# An antibody Fv against a Sphingomonas MmcQ/YjbR family DNA-binding protein

Target sequence: MTDFLSRIRDIAMLLPGTTEQGGDGEIHFLVKGSPFLRVSGTSSAIHLCVADEGQEPHWSEVTLSADSDWTLVEDRIARSWELVAPTELLEAGGR

Starting Fv, heavy and light chains: VH: EVQLVESGGSVVQPGRALRLSCAASGITFSSYAMYWVRQAPGKGLEWLGVITPREGRTYYADSVKGRFTISRDNSKNTLYLQMNSLRIEDTAVYYCAKSLNKSIRLGGGLDVWGQGTTVTVSS VL: QSVLTQPRSVSGSPGQSVTISCTGTSSDVEYKLIFSWYQQHPGKAPKFMIYDDSKRASGVPDRFSGSKSGNTASLIISGLQAEDEADYYCSSEFIPSRLVFGGGTQLTVL

The predicted pose of the binder on its target:
């Protein structure tokens, strides 16, 4: 098992207003108290918010492997943060 | 050597449309976020928008949202800016630029810029 | 909206040092501003100088340095030379995929 958690944490903690909660079983990343990323203790699956045009945001699962495209994974983590972040935070960052 | 070359700048009347192109070479184009930045005569740099790697999500400055569309064709290593409903205040030199890093990161900056292409909107 | 504020102009004599400041104005303290700097000579595209607050881009002389304190970045140019006369822009990404430039600072070498 490759240690995906360390890389995911590095990405998530760069996003403004992000905190980490949880223990050995599941780790949650929250923006201003609202979760936008969840990582299982095995680090083989992550859950994040997605939204297609015209649809409400919903949770989706991404399964990680040695073949994962990390450029895409990082983009999807940042998008989940954007979907969950409070409007005031986004506007302060130049939304 | 990484190169970006803009083209398509022209003199057009207000209300018209224009499409700019930015040809990239020397990089794995699909792996980088790509940016459009403009500079009006005698003014500073203004970020217009960005298109993310691979999936190509777009984000725009408020000044151009709804009028400008950024797209990319990764098979042709080409970035586009479609400008609709042009106004006199859109007169500027238009630059494309690439992100330093392959991932979306805060503060990495824009390491390679094209030479710019000039758009003049006048009656 | 978030704004990066720079002085309109600064000046210095050959061999001296100057500092160009760039201050982010955001109402939310959660933003960790990370700055880049660009040099632009008349009629030319901007040149990438400093990134990640203090790292020099390839080929940039070590007399150019960057630093940050709080939400204020500084570009320090020591040993001023005539060719350093240019416009200087700071930039920062306040959220992923959104970039802002400062208004630019004209450096004159007297």
């Amino acid at each position: 098992m490759t240690d995906f958690l360390s890389r995911i944490r590095d990405i998530a903690m760069l996003l403004p207003g992000t905190t980490e909660q949880g223990g050995d079983g599941e780790i949650h990343f929250l923006v201003k108290g609202s979760p936008f990323l969840r990582v299982s203790g095995t680090s083989s699956a992550i859950h994040l918010c997605v939204a297609d045009e015209g649809q409400e945001p919903h949770w989706s699962e991404v399964t990680l492997s040695a073949d994962s495209d990390w450029t895409l994974v990082e983009d999807r983590i940042a998008r989940s943060w954007e979907l969950v972040a409070p409007t005031e935070l986004l506007e302060a960052g130049g939304r | 050597e990484v190169q970006l070359v803009e083209s398509g700048g022209s003199v057009v009347q207000p209300g018209r449309a224009l499409r700019l192109s930015c040809a990239a070479s020397g990089i794995t184009f699909s792996s980088y976020a790509m940016y459009w930045v403009r500079q009006a005569p005698g003014k500073g740099l203004e970020w217009l928008g960005v298109i993310t790697p691979r999936e190509g999500r777009t984000y725009y400055a408020d000044s151009v949202k709804g009028r400008f569309t950024i797209s990319r064709d990764n098979s042709k290593n080409t970035l586009y800016l479609q400008m609709n409903s042009l106004r006199i205040e859109d007169t500027a030199v238009y630059y494309c630029a690439k992100s330093l890093n392959k991932s979306i990161r805060l503060g990495g900056g824009l390491d390679v810029w094209g030479q710019g292409t000039t758009v003049t909107v006048s009656s | 909206q978030s704004v990066l504020t720079q002085p309109r102009s600064v000046s210095g004599s050959p061999g001296q040092s100057v500092t160009i400041s760039c201050t982010g104005t955001s109402s939310d303290v959660e933003y960790k501003l990370i700055f880049s700097w660009y040099q632009q000579h008349p009629g030319k595209a901007p040149k990438f100088m400093i990134y990640d607050d203090s790292k020099r881009a390839s080929g940039v002389p070590d007399r150019f340095s960057g630093s940050k304190s709080g939400n204020t970045a500084s570009l320090i140019i020591s040993g001023l030379q005539a060719e350093d006369e240019a416009d200087y822009y700071c930039s920062s990404e306040f959220i992923p995929s959104r970039l802002v430039f400062g208004g630019g600072t004209q450096l004159t070498v007297l």

The site comprised a helical stretch of the target from Thr71 to Glu82, the loop around Pro16, nearby Lys32, and the C-terminal region around Leu89. In the starting model, the heavy chain lay mainly against the helix and the light chain covered Pro16 and Leu89. Residues are numbered sequentially along each chain, without an antibody numbering scheme.

All structures and effects below were computed, and real binding may differ. Each mutant was compared with the template, the best design up to that point, and its changes were kept only if it improved on that design.

## CDR-L1 and the heavy-chain loops

The first mutant combined heavy I104L with light E30D. Heavy Ile104 had no stable target contact, whereas light Glu30 lay against target Pro16, Gly17 and Leu89 and formed a salt bridge with Lys32. The pair was expected to reduce affinity. No reliable binding mode emerged. Aspartate keeps the charge but is one methylene shorter, so lost reach may have contributed.

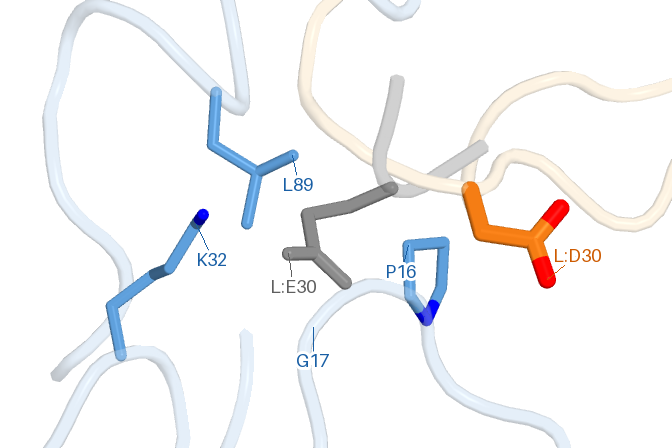
Light E30D beside target Pro16, Gly17, Lys32 and Leu89, with the old side chain gray, the new one orange and the target blue. The close-ups each come from a single predicted structure, whose polar contacts are dashed; some don't hold up in repeat predictions, and the text doesn't count them.

Heavy R57D was paired with light Y31R. Heavy Arg57 formed a salt bridge with target Asp75 and rested against the like-charged Arg79. Light Tyr31 contacted target Pro16, Leu89, Ala92 and Gly93 and hydrogen-bonded to the Leu89 backbone. This mutant was predicted to be strongly deleterious, and it could not be placed with confidence. Repulsion from Asp75 and the loss of an aromatic ring on a nonpolar patch were both plausible causes.

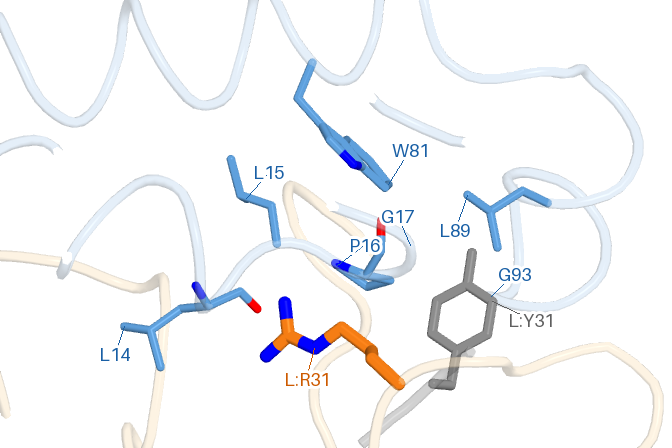
Light Y31R on the template pose, near target Pro16, Trp81 and Leu89.

Heavy S99E and light E30G altered a serine with no persistent target contact and the glutamate that bridged to target Lys32. The result was expected to be a much weaker binder. Its pose was uncertain, but glycine could supply neither the packing nor the charge of Glu30, and the added heavy-chain charge might also have disturbed CDR-H3.

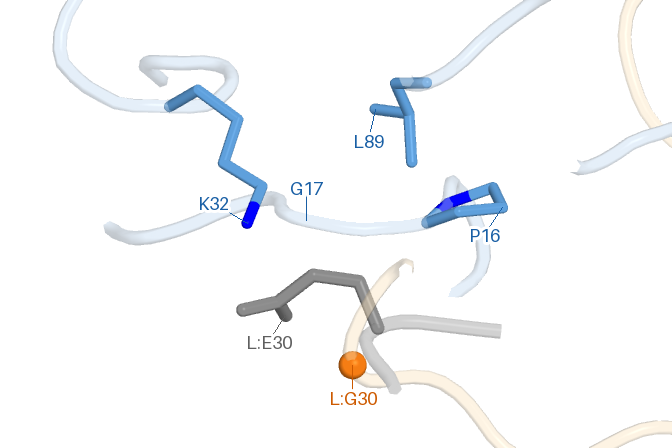
Light E30G on the template pose, with target Pro16, Gly17, Lys32 and Leu89.

Heavy T52H replaced a threonine that touched target Asp75, while light Y31A removed the ring lying on Pro16 and Leu89. Together they were predicted to weaken binding greatly. No dependable complex was obtained. Alanine would leave the nonpolar patch uncovered and give up the hydrogen bond, while histidine might crowd the helix.

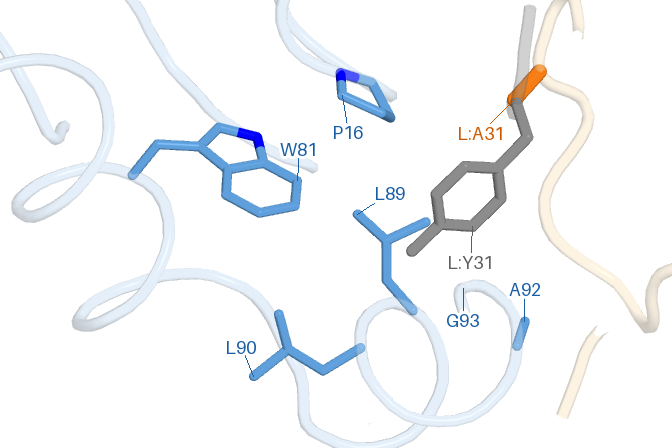
Light Y31A on the template pose, with target Pro16, Leu89, Ala92 and Gly93.

## The margins of the contact surface

Heavy R57K changed the partner of target Asp75, and light S26G changed a residue with no regular target contact. The combination was expected to hurt considerably, and the binding mode was unresolved. Lysine keeps the positive charge but lacks arginine's flat guanidinium group, and glycine can loosen a loop. Either could have been responsible.

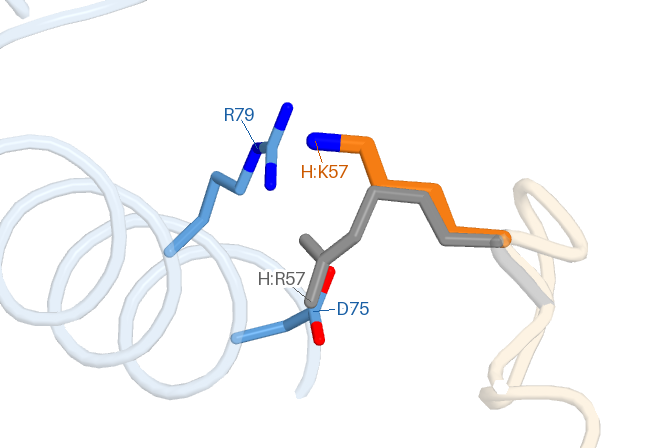
Heavy R57K on the template pose, beside target Asp75 and Arg79.

Heavy I104Q and light I95M replaced isoleucines in CDR-H3 and CDR-L3, neither of which touched the target consistently in this template. A large reduction in affinity was expected. With no trustworthy pose, contacts offered no explanation, although the branched side chains may have helped shape their loops.

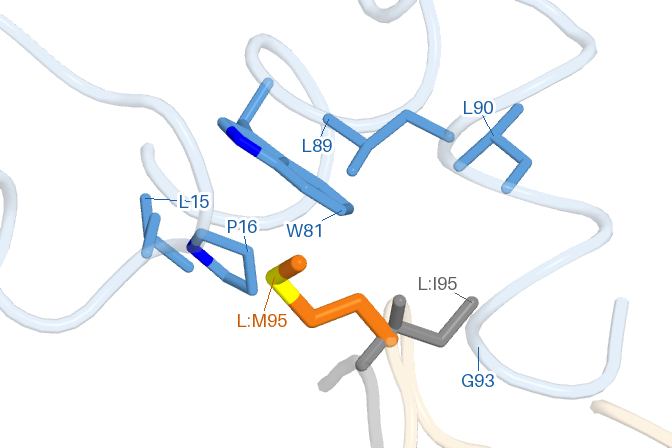
Light I95M on the template pose, near target Trp81, Leu89 and Leu90.

Light F94V and R98Q both fell in CDR-L3, where Phe94 made no steady target contact and Arg98 lay against target Gly94. The mutant was predicted to be markedly deleterious, and its position on the target was poorly defined. So little direct contact was at stake that an effect on loop conformation seemed possible.

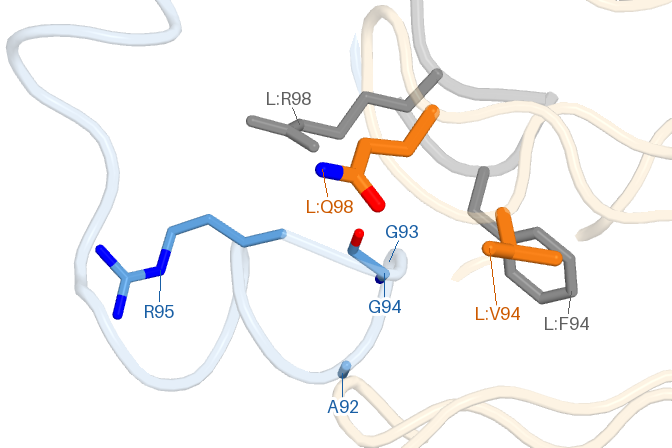
Light F94V and R98Q on the template pose, near target Ala92, Gly93, Gly94 and Arg95.

## CDR-H2, CDR-H3 and CDR-L3

Heavy P53S replaced a CDR-H2 proline that rested on target Thr71. It was expected to enhance affinity, and the mutant became the template. Ser53 only grazed Thr71, and the salt bridge from heavy Arg57 to target Asp75 disappeared, so the contacts did not account for the gain. Releasing proline's backbone constraint may have let the loop settle more comfortably.

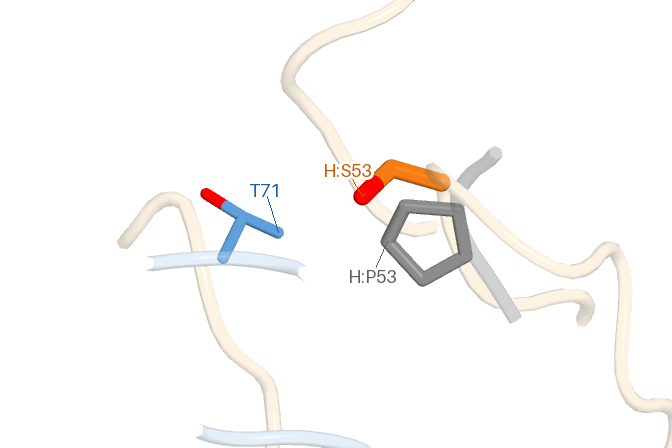
Heavy P53S beside target Thr71.

Heavy L106I was combined with light P96L. Heavy Leu106 contacted target Leu14, and light Pro96 sat against target Ala78 and Trp81. These changes were predicted to weaken binding severely, and no convincing pose remained. Both preserved nonpolar character, which suggested that side-chain shape or loop geometry mattered at one or both positions.

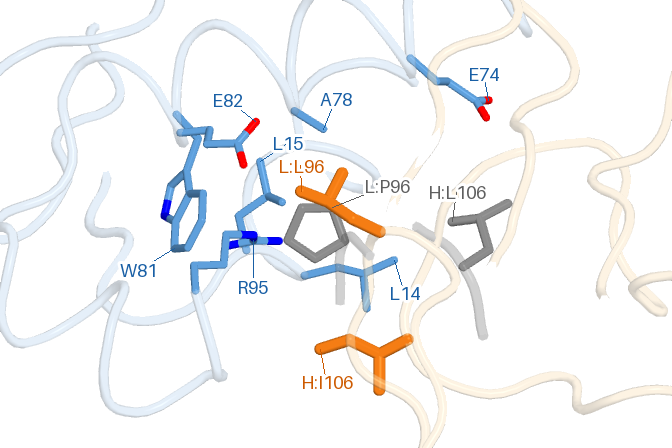
Light P96L and heavy L106I on the template pose, with target Leu14, Ala78 and Trp81.

Heavy L100G and light E93K changed residues that had no lasting contact with the target. This mutant was expected to be a much stronger binder and became the template, retaining P53S. Neither new residue engaged the target directly. Elsewhere, heavy Thr52 regained contact with target Asp75, and heavy Lys102 and Ser103 settled against Thr71. Heavy Tyr59 lost its hydrogen bond to target Glu82, and light Asp28 left Leu89. Glycine may have allowed CDR-H3 to fit the helix better, and the charge reversal may have suited the acidic site, but their contributions could not be separated.

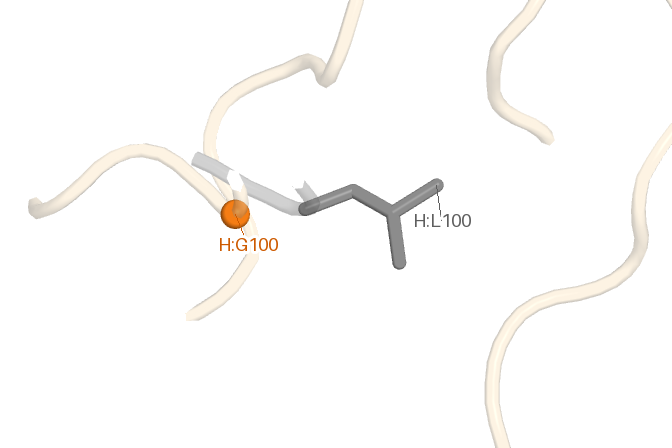
Heavy L100G, with no target residue near enough to be drawn.

## The target helix and the patches beside it

Heavy S103Y enlarged a serine that touched target Thr71 and hydrogen-bonded to Glu74. The change was predicted to be highly deleterious. Tyr103 contacted target Trp70, Thr71 and Glu74 and hydrogen-bonded to Arg7, while heavy Tyr59 recovered its bond to Glu82. However, the Glu74 hydrogen bond was gone, heavy Thr52 left Asp75, and heavy Ile104 lost both its backbone hydrogen bond to Asp75 and its contact with Ala78. The ring probably pushed CDR-H3 out of its close fit, at a cost the new contacts did not repay.

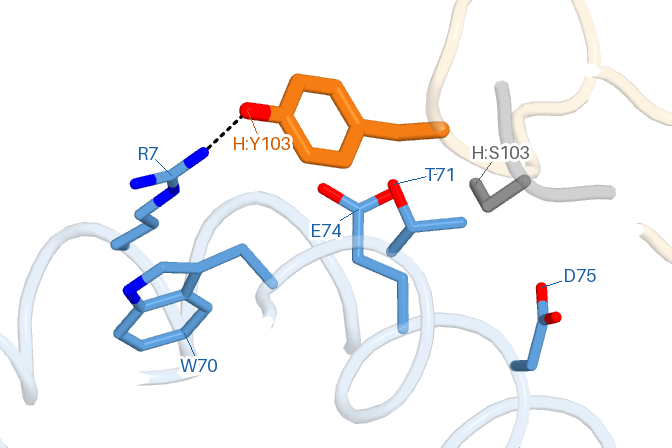
Heavy S103Y among target Arg7, Trp70, Thr71, Glu74 and Asp75.

Heavy E55L was made together with light E30D. Heavy Glu55 lay on target Leu72 and formed a salt bridge with Arg76. Light Glu30 retained its original contacts and also hydrogen-bonded to the target Gly17 backbone. The pair was expected to reduce affinity sharply. Leu55 touched Leu72, Asp75 and Arg76 but could form no salt bridge. Asp30 still paired with Lys32, yet lost Pro16, Leu89 and the backbone bond. Heavy Thr52, Lys102 and Ile104 also lost packing on the helix, despite new links from heavy Tyr59 to target Glu82 and heavy Asp62 to target Arg95. Either the missing charge or the shortened side chain could have unseated the Fv.

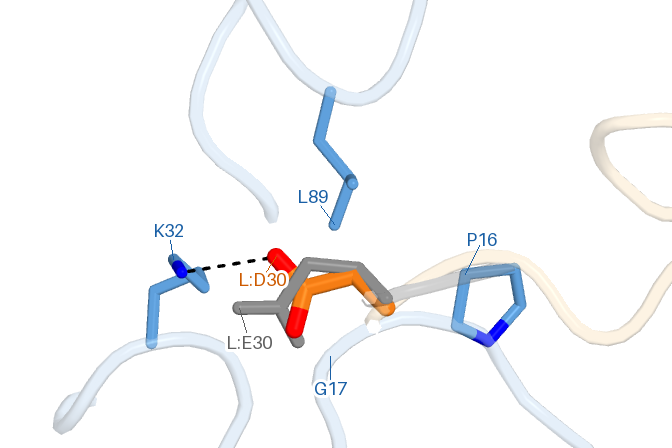
Light E30D with target Pro16, Gly17, Lys32 and Leu89.

Heavy I104R replaced the isoleucine that sat on target Ala78 and bonded through its backbone to Asp75. It was expected to hurt substantially. The Fv shifted, Arg104 only brushed target Glu82, and heavy Thr52 and Lys102 lost their helix contacts. Despite the acidic residues nearby, a long charged side chain apparently could not occupy the small nonpolar spot over Ala78.

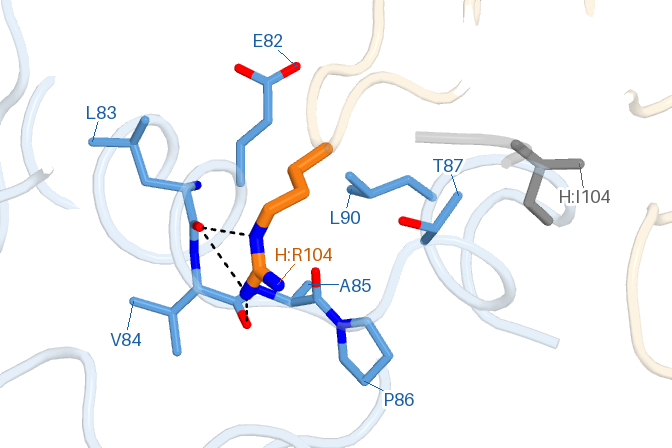
Heavy I104R near target Glu82, Leu83 and Val84, with the template Fv superimposed on the mutant's pose.

Light I95D and P96S acted on adjacent residues. In this template Ile95 contacted target Trp81 and Leu90, and Pro96 contacted Leu15, Ala78 and Trp81. The mutant was predicted to bind far more weakly, and no credible complex was found. Polar side chains would cover this hydrophobic patch poorly, and burying an aspartate would be especially costly.

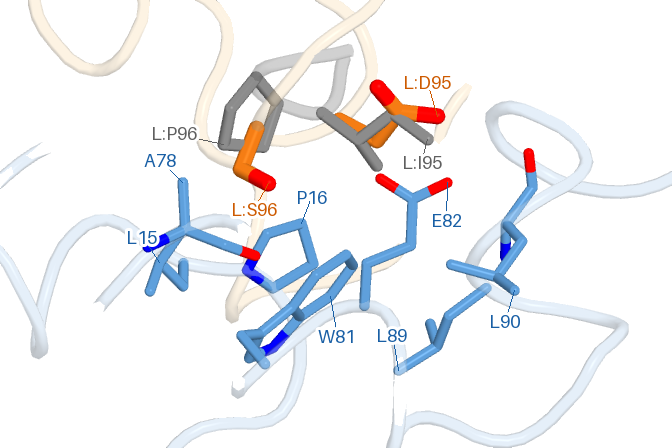
Light I95D and P96S on the template pose, with target Leu15, Ala78, Trp81 and Leu90.

Light E30Y exchanged the glutamate that bonded to target Lys32 and Gly17 for an aromatic residue. The change was predicted to be about neutral, so the template was kept. Tyr30 lost both polar interactions but still lay against Pro16, Gly17, Lys32 and Leu89. Considered alongside the aspartate and glycine mutants, each of which carried a second change, this suggested that covering the patch mattered more than charge.

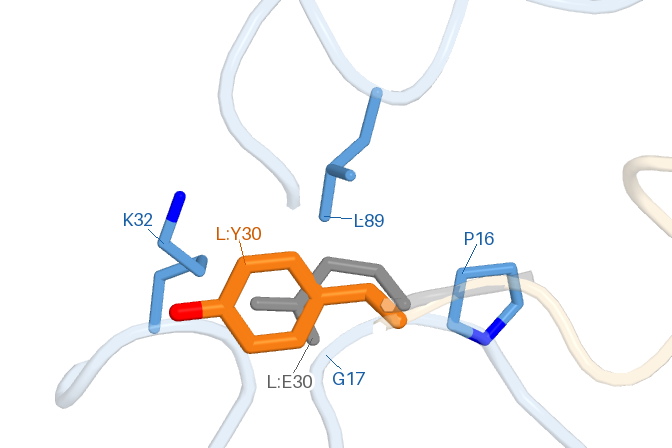
Light E30Y against target Pro16, Gly17, Lys32 and Leu89.

## The complete interface

The best design carried heavy P53S, heavy L100G and light E93K. It had a confidently modelled interface and was expected to be a much stronger binder than the starting Fv.

Final Fv: VH: EVQLVESGGSVVQPGRALRLSCAASGITFSSYAMYWVRQAPGKGLEWLGVITSREGRTYYADSVKGRFTISRDNSKNTLYLQMNSLRIEDTAVYYCAKSGNKSIRLGGGLDVWGQGTTVTVSS VL: QSVLTQPRSVSGSPGQSVTISCTGTSSDVEYKLIFSWYQQHPGKAPKFMIYDDSKRASGVPDRFSGSKSGNTASLIISGLQAEDEADYYCSSKFIPSRLVFGGGTQLTVL

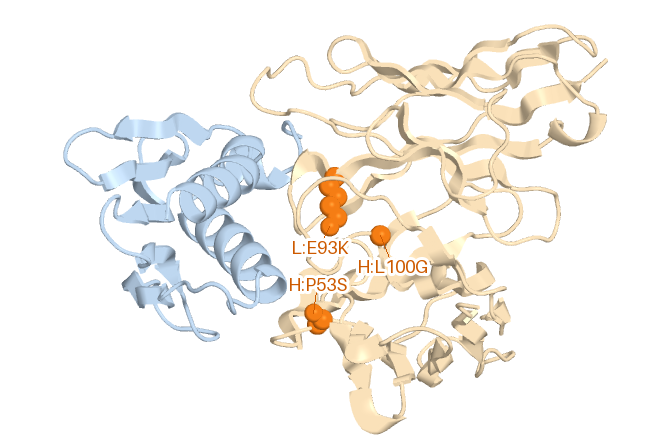
The final complex, with the target pale blue, the Fv pale orange and the side chains that differ from the start as orange spheres.

Along the target helix, the predictions favored a close-fitting CDR-H3, with small polar heavy Ser103 at Glu74 and nonpolar heavy Ile104 over Ala78. Complementary charges flanked them: heavy Arg54, Glu55 and Arg105 paired with target Asp69, Arg76 and Glu74, respectively. The gains came from positions with little or no direct contact afterwards, probably by adjusting how the loops sat.

Beside the helix, the preferred surface was largely nonpolar. Heavy Leu106 covered target Leu14, light Ile95 and Pro96 covered Trp81 and its neighbors, and light Tyr31 lay on Pro16 and Leu89. Light position 30 accepted glutamate or tyrosine, both long enough to span that patch.

The clearest changes to avoid were a bulky ring at heavy 103 and arginine at heavy 104. Evidence from paired changes also argued against shortening light 30, removing the ring at light 31, making light 95 and 96 polar, or giving up the charge at heavy 55.